Biochemist: The target is a bacterial gluconokinase: MTSEPVLLPPVVVMGVSGSGKSTVGTALAAALGVDFIDADDLHPAANKAKMAAGIPLTDTDRQPWLVLVGDALHAQPGRGPVIACSALKRVYRDTLRSSAPDAVFLELEAGKAELRARMEHRPEHFMPAALLDSQLETLQPLEADERGVVLDTSAPFAEVLTHAVAWLRASV

The starting minibinder is: MTISEYLRIFLSASPERRREIMSFMGEPNEELTDIFLRAVENGAKEKQLLVFFEKVLESNPEGARGVKAALEQQ

Here is the predicted structure of the unmutated complex.
Amino acid sequence: MTSEPVLLPPVVVMGVSGSGKSTVGTALAAALGVDFIDADDLHPAANKAKMAAGIPLTDTDRQPWLVLVGDALHAQPGRGPVIACSALKRVYRDTLRSSAPDAVFLELEAGKAELRARMEHRPEHFMPAALLDSQLETLQPLEADERGVVLDTSAPFAEVLTHAVAWLRASV
Amino acid sequence: MTISEYLRIFLSASPERRREIMSFMGEPNEELTDIFLRAVENGAKEKQLLVFFEKVLESNPEGARGVKAALEQQ
Repeated sequence: MTSEPVLLPPVVVMGVSGSGKSTVGTALAAALGVDFIDADDLHPAANKAKMAAGIPLTDTDRQPWLVLVGDALHAQPGRGPVIACSALKRVYRDTLRSSAPDAVFLELEAGKAELRARMEHRPEHFMPAALLDSQLETLQPLEADERGVVLDTSAPFAEVLTHAVAWLRASV
Repeated sequence: MTISEYLRIFLSASPERRREIMSFMGEPNEELTDIFLRAVENGAKEKQLLVFFEKVLESNPEGARGVKAALEQQ
């Protein structure tokens, strides 16, 4: 008689800026007993320099970063991790899956008016509404052939987190 | 006292005491607090737990006052 531990796939928490990726991802990783990684921490030095200088990244700049994120997703088979990564385009998610075929995606969704309201109530008056608009225009929602679930972040945090945990438990 | 200081006191308590303290969050929050207690048992890193603990306390401000009062008596 053997009892096998439950294996957890790598998890990407995706969505636009302000959607709560880092907060949901951090709590989820803690709940599941796996590592949390913010994909922005994985940018190569050249990208970090461009970001610090206010220079937008191109898709050419993103490609090596997406490879590093994919490597992190694949690093501990069966033990997550949970990575917060905007992952707005299907081709970005395909790149991540090329390194981590088992990766699942949790898309954090809120209405445009709600996201804008959240940003307007932030203490920093430089919250870039243009950035939000650009990300919403870029966003390609999860497609039917992608493993993942959409989480409605207009719901209370407790409901978002319990939905995420339940979905992951049912999917493994 | 900061949220971080409350968390450190909470983590120093026994598992039984932690459940007693979290009962102040009330029955509607029981699923959330059970997930949080499991994260503690799983050895989640303190930085992760701090983010989560803050969200737990925010879910019921009245319950959070009871939690903080219990921790201040430790």

Structural biologist: Everything said here about structures and binding comes from computational prediction, not measurement.

Biochemist: Would L32F with F52W in the binder be a gain or a loss for binding?

Structural biologist: A large predicted loss. In the starting design, binder L32 rests against target A158, and binder F52 sits among target A27, F157 and L161. With both enlarged, no reliable binding pose emerges. Crowding is plausible, though either substitution could be responsible.

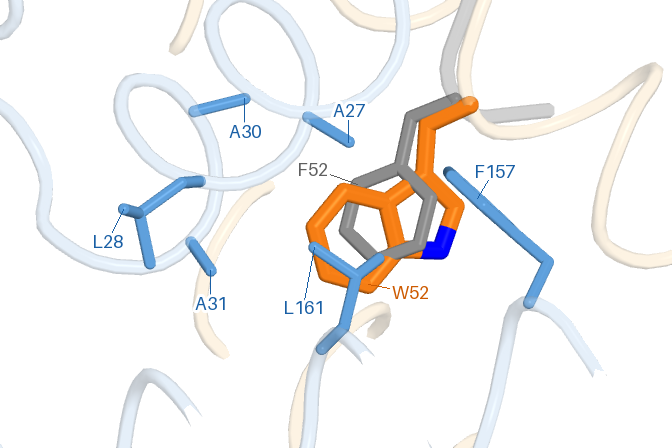
F52W is shown with the old side chain in gray, the new one in orange, and target residues including A27, F157 and L161 in blue. The close-ups each come from a single predicted structure, whose polar contacts are dashed; the text counts only contacts that most of the models share.

Biochemist: What happens to affinity when F52E is introduced?

Structural biologist: Predicted affinity falls sharply, and the binder cannot be placed with confidence. Glutamate replaces an aromatic ring with a charge, which probably suits the nonpolar patch of target A27, F157 and L161 poorly.

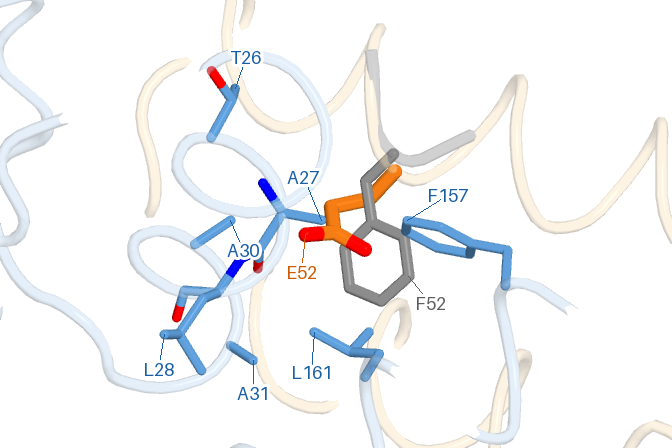
F52E is overlaid on the earlier design's pose, beside target A27, F157 and L161.

Biochemist: Is M25F tolerated without loss of affinity?

Structural biologist: Yes, with predicted affinity about unchanged. Neither side chain at this position in the binder's second helix makes lasting contact with the target. The starting design remains the current lead.

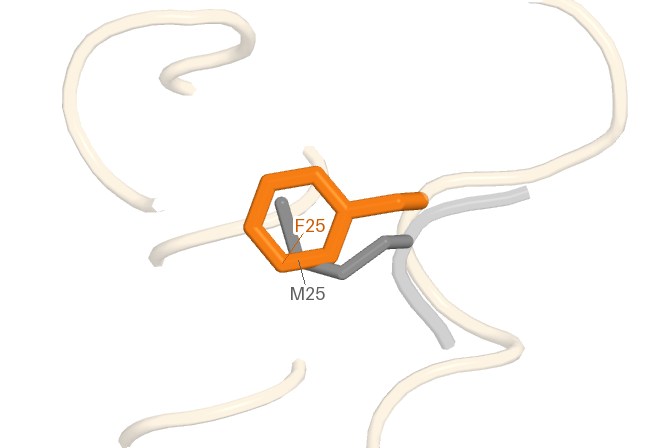
M25F is shown with no target residue near enough to draw.

Biochemist: Explain briefly how A39Y with Q48L changes binding.

Structural biologist: It severely erodes modelled binding. Binder A39 lies against target A30, while binder Q48 touches target T26 and A30 and hydrogen-bonds to the backbone of V34. The variant has no dependable pose. Tyrosine may be too bulky, and leucine's side chain cannot hydrogen-bond, but their effects can't be separated.

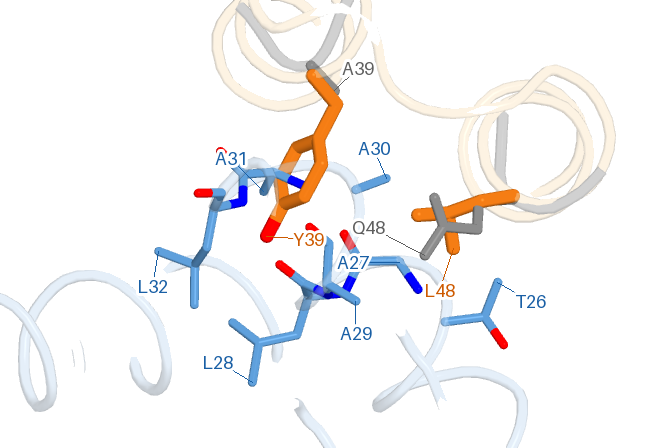
Q48L and A39Y are overlaid on the earlier design's pose, near target T26, A30 and A31.

Biochemist: If the binder carried E31K and A39I, would binding get stronger?

Structural biologist: No, it is predicted to weaken greatly. Both sit in the binder's third helix, E31 against target T162 and A39 against target A30. After the change, the binder's placement is uncertain. The reversed charge, the larger branched side chain or both could be the cause.

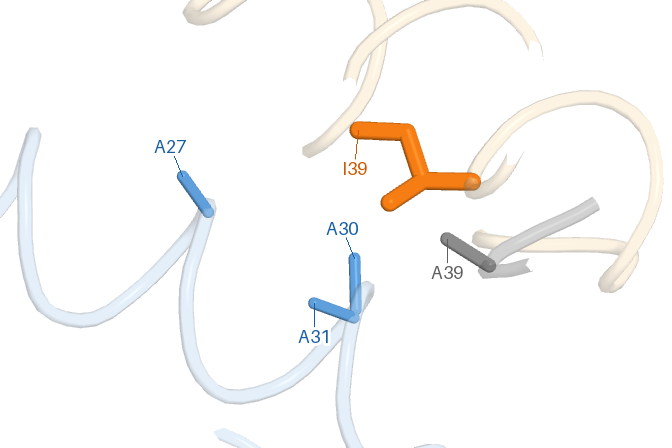
A39I is shown with target A27, A30 and A31.

Biochemist: Would N29L with E31H be a gain or a loss?

Structural biologist: A large predicted gain, and this becomes the current lead. Binder loop residue 29 goes from no stable contact to grazing target A158, while H31 touches target T162 more lightly than glutamate does. Binder L32 also picks up target F157. Better nonpolar packing may contribute, but these modest shifts don't fully explain so large a gain, and neither substitution can take sole credit.

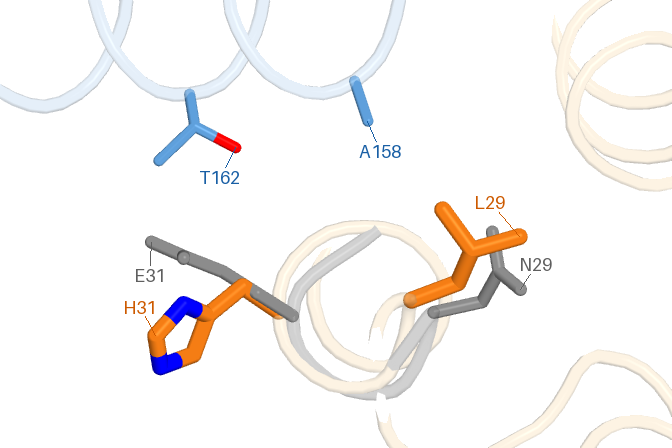
E31H and N29L are shown with target A158 and T162.

Biochemist: What happens to affinity when R38E is added?

Structural biologist: Predicted affinity rises. Binder R38, in the third helix, puts a positive charge near target R169, whereas glutamate forms a salt bridge with it. Turning repulsion into attraction is the likely reason, and R38E joins the current lead.

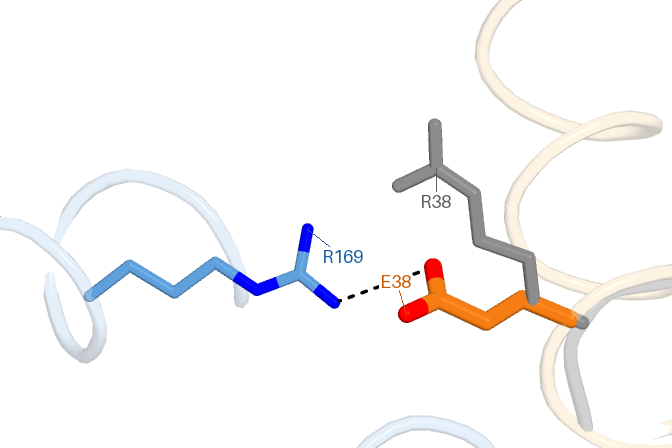
R38E is shown with target R169.

Biochemist: Is L29M with F52Y tolerated?

Structural biologist: No, much of the computed affinity is lost, and no convincing pose remains. Binder L29 only brushes target A158, but binder F52 occupies the nonpolar patch, where tyrosine's hydroxyl could be hard to accommodate. That is only a suspicion, since both change together.

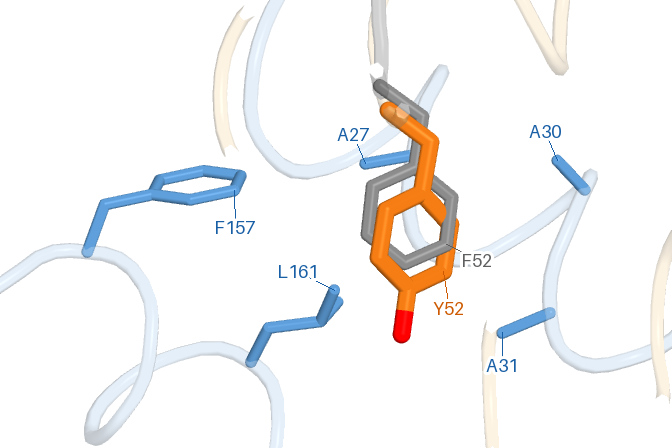
F52Y is shown with target A27, F157 and L161.

Biochemist: How does Q48W change binding?

Structural biologist: It erodes predicted binding. At this position in the binder's fourth helix, tryptophan keeps target T26 and reaches F36, but gives up A30 and the hydrogen bond to V34. Binder F52 gains target A31, apparently without compensating. The large ring may fit this site poorly.

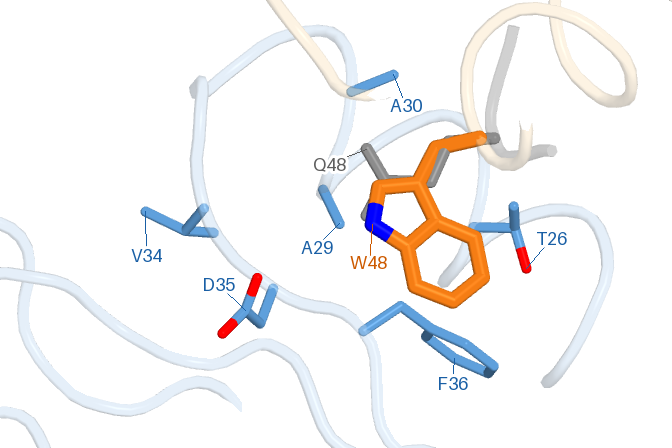
Q48W is shown with target T26, A30, V34 and F36.

Biochemist: If the binder carried H31E and Q48N, would binding get stronger?

Structural biologist: Yes, it is expected to, and both substitutions enter the current lead. The restored binder E31 settles against target T162. Binder N48 keeps target T26 and A30 without the backbone hydrogen bond, so that bond seems dispensable. Binder F52 adds target A30 and A31, while binder A39 eases away from A30. Fuller packing around F52 may help, though each substitution's share is unknown.

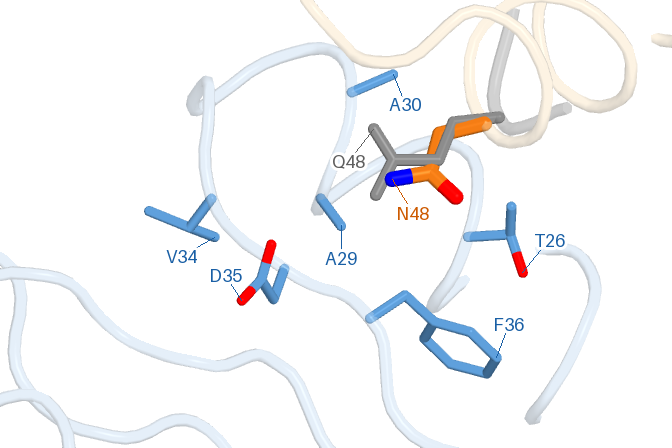
Q48N is shown with target T26, A30 and V34.

Biochemist: What happens to affinity with F52V?

Structural biologist: Predicted affinity falls steeply. The binder's phenylalanine spans target A27, A30, A31, F157 and L161, while valine reaches only A27. Binder L32 also loses target F157 and L161, and binder V51 loses target T23. Being nonpolar is apparently not enough: the ring seems to fill the space between two target helices and support its neighbors' contacts.

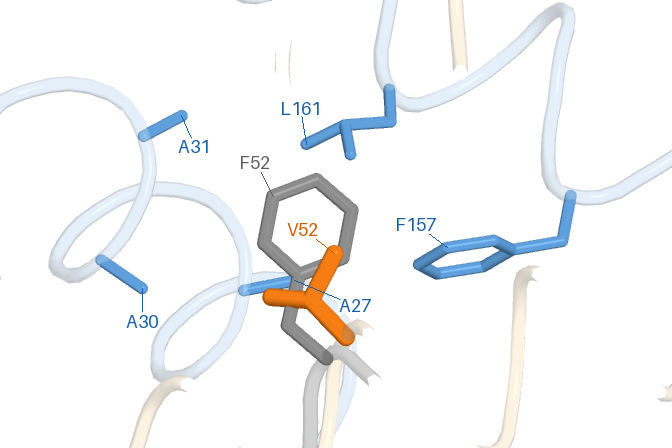
F52V is shown with target A27, A30, A31, F157 and L161.

Biochemist: Is E31H with I35P tolerated without loss of affinity?

Structural biologist: No, the predicted loss is large, with no trustworthy pose. In the current lead, binder E31 meets target T162, and binder I35 lies against target A31, T162 and V165. Histidine at 31 is compatible with an earlier lead, so proline is the likelier culprit. It lacks a backbone amide hydrogen and tends to break helices.

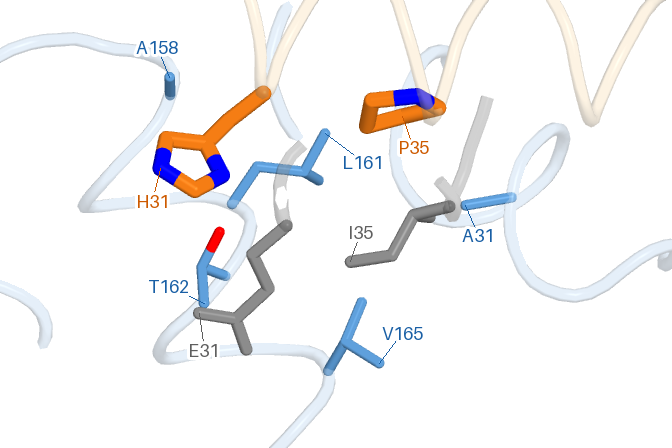
I35P and E31H are shown with target A31, T162 and V165.

Biochemist: How does I35H change binding?

Structural biologist: It weakens modelled binding. Histidine keeps target V165 but loses A31 and T162. Binder L32 loses target L161, and binder N48 and F52 lose target A30, although binder A39 regains it. A flat, polar ring probably fits here less well than branched, nonpolar isoleucine.

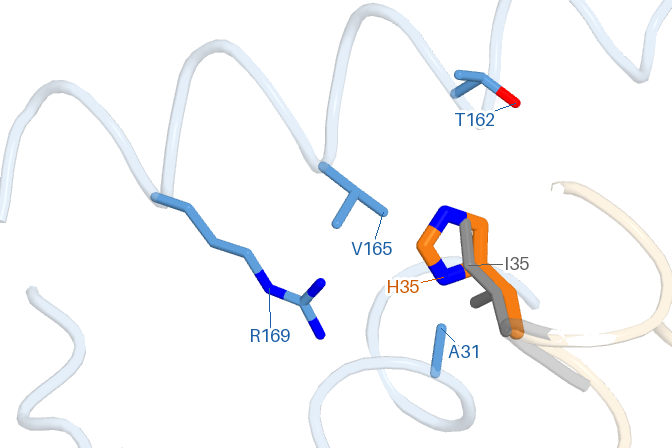
I35H is shown with target A31, T162, V165 and R169.

Biochemist: If the binder carried K45A, would binding get stronger?

Structural biologist: No, predicted binding stays about the same, and the current lead keeps lysine. Binder K45, in a loop, forms a salt bridge with target D35, while alanine makes no persistent contact. The bridge may be worth little because water competes for both charges.

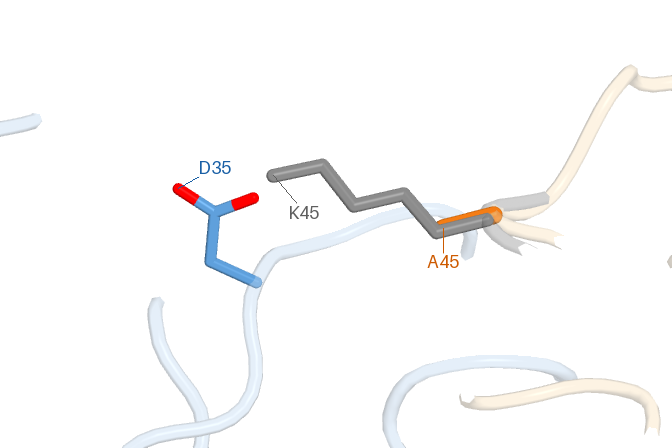
K45A is shown with target D35.

Biochemist: Would I35V with E38D be a gain or a loss?

Structural biologist: A large computed loss. Each binder side chain is one carbon smaller. V35 keeps target A31 but no longer reaches T162 or V165, and D38 loses the salt bridge to target R169. Reach appears to matter even when the chemistry is conserved, though the loss can't be divided between the two.

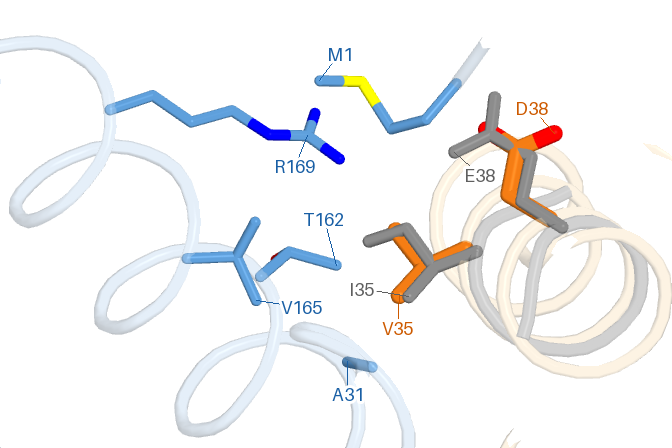
I35V and E38D are shown with target A31, T162, V165 and R169.

Biochemist: What happens to affinity with A39S and S59T?

Structural biologist: Predicted affinity falls. Binder A39 skims target A30 and A31, and serine sits more firmly against A30. Binder residue 59, in the fourth helix, only grazes target F157 and A158 either way. The contacts don't explain this loss.

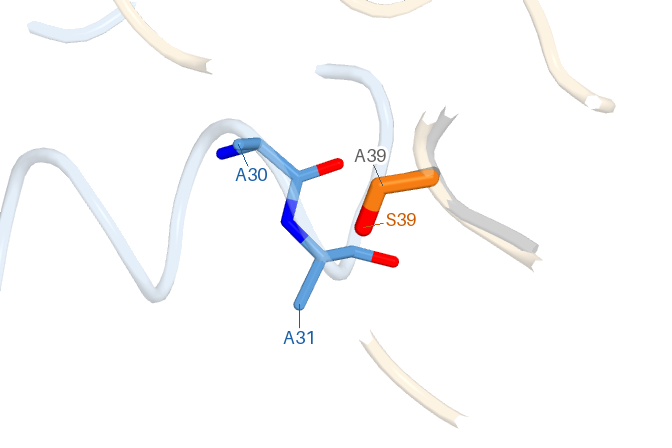
A39S is shown with target A30 and A31.

Biochemist: Is T2S with K55I tolerated?

Structural biologist: No, affinity is predicted to drop. Binder residue 2 has no stable target contact in either form. At binder position 55, isoleucine keeps lysine's contacts with target T23 and F157 and adds A158. However, binder L32 trades target F157 and L161 for T162, and binder F52 also loses F157. The branched side chain may disturb that cluster, although it isn't tested alone.

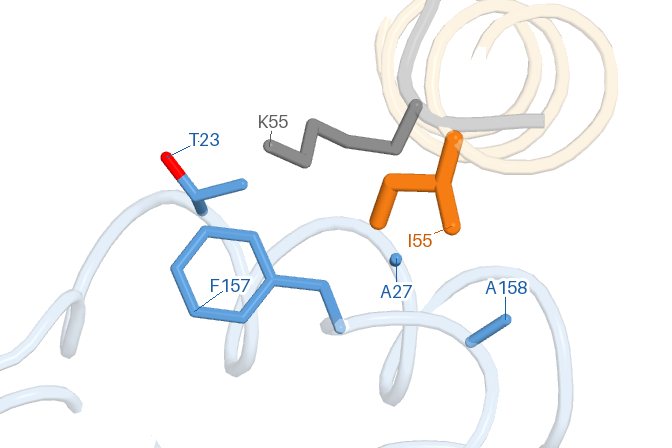
K55I is shown with target T23, F157 and A158.

Biochemist: How does K55M with S59Q change binding?

Structural biologist: It greatly erodes predicted binding. Binder M55 keeps target F157 but loses T23, while Q59 rests against target A158, which serine only brushes. Binder L32 and F52 both lose target F157, and binder V51 loses target T23. Disrupted packing around F157 is again a plausible cause, from either substitution or both.

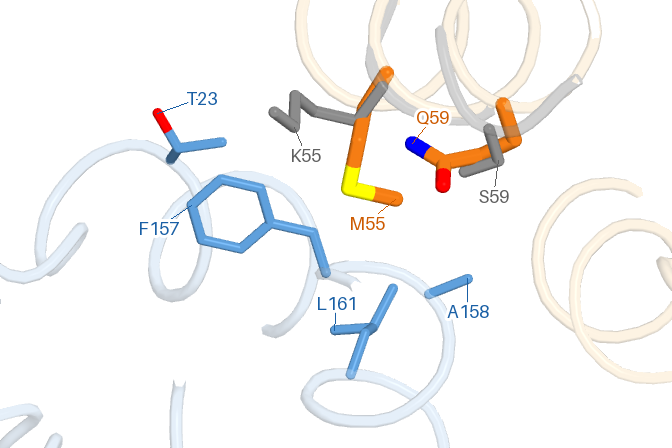
K55M and S59Q are shown with target T23, F157, A158 and L161.

Biochemist: Which variant ranks best overall?

Structural biologist: The one carrying N29L, R38E and Q48N, with position 31 back at its original glutamate. It is predicted to bind far better than the starting design, and its sequence is: MTISEYLRIFLSASPERRREIMSFMGEPLEELTDIFLEAVENGAKEKNLLVFFEKVLESNPEGARGVKAALEQQ

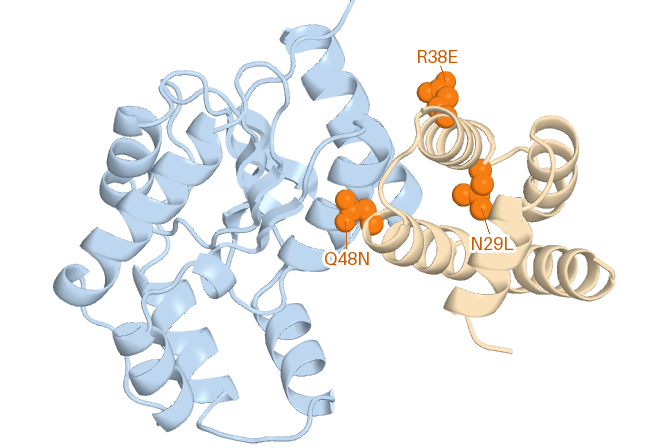
The whole final complex is shown with the target in pale blue, the binder in pale orange, and side chains that differ from the start as orange spheres.

Biochemist: So what does this target want from a binder?

Structural biologist: The predictions favor a closely fitted nonpolar core on the binder's third and fourth helices. Phenylalanine at 52 spans target A27, A30, A31, F157 and L161. Isoleucine at 35 reaches target A31, T162 and V165, and leucine at 32 covers target F157, A158 and L161.

Around that core, they favor glutamate at binder position 38 to pair with target R169, a small alanine at 39, and V51 and K55 against target T23. Leucine at 29, glutamate at 31 and a compact, polar asparagine at 48 belong to the best combination, though their support comes from paired substitutions. Binder positions 25 and 45 tolerate the changes tried.

The predictions argue against a charged or small residue at binder position 52, histidine at 35, tryptophan at 48 and a positive charge facing target R169. Paired substitutions suggest, less firmly, avoiding larger rings at 52, proline at 35, shorter side chains at 35 and 38, anything bigger than alanine at 39, and changes at 55 that loosen packing around target F157.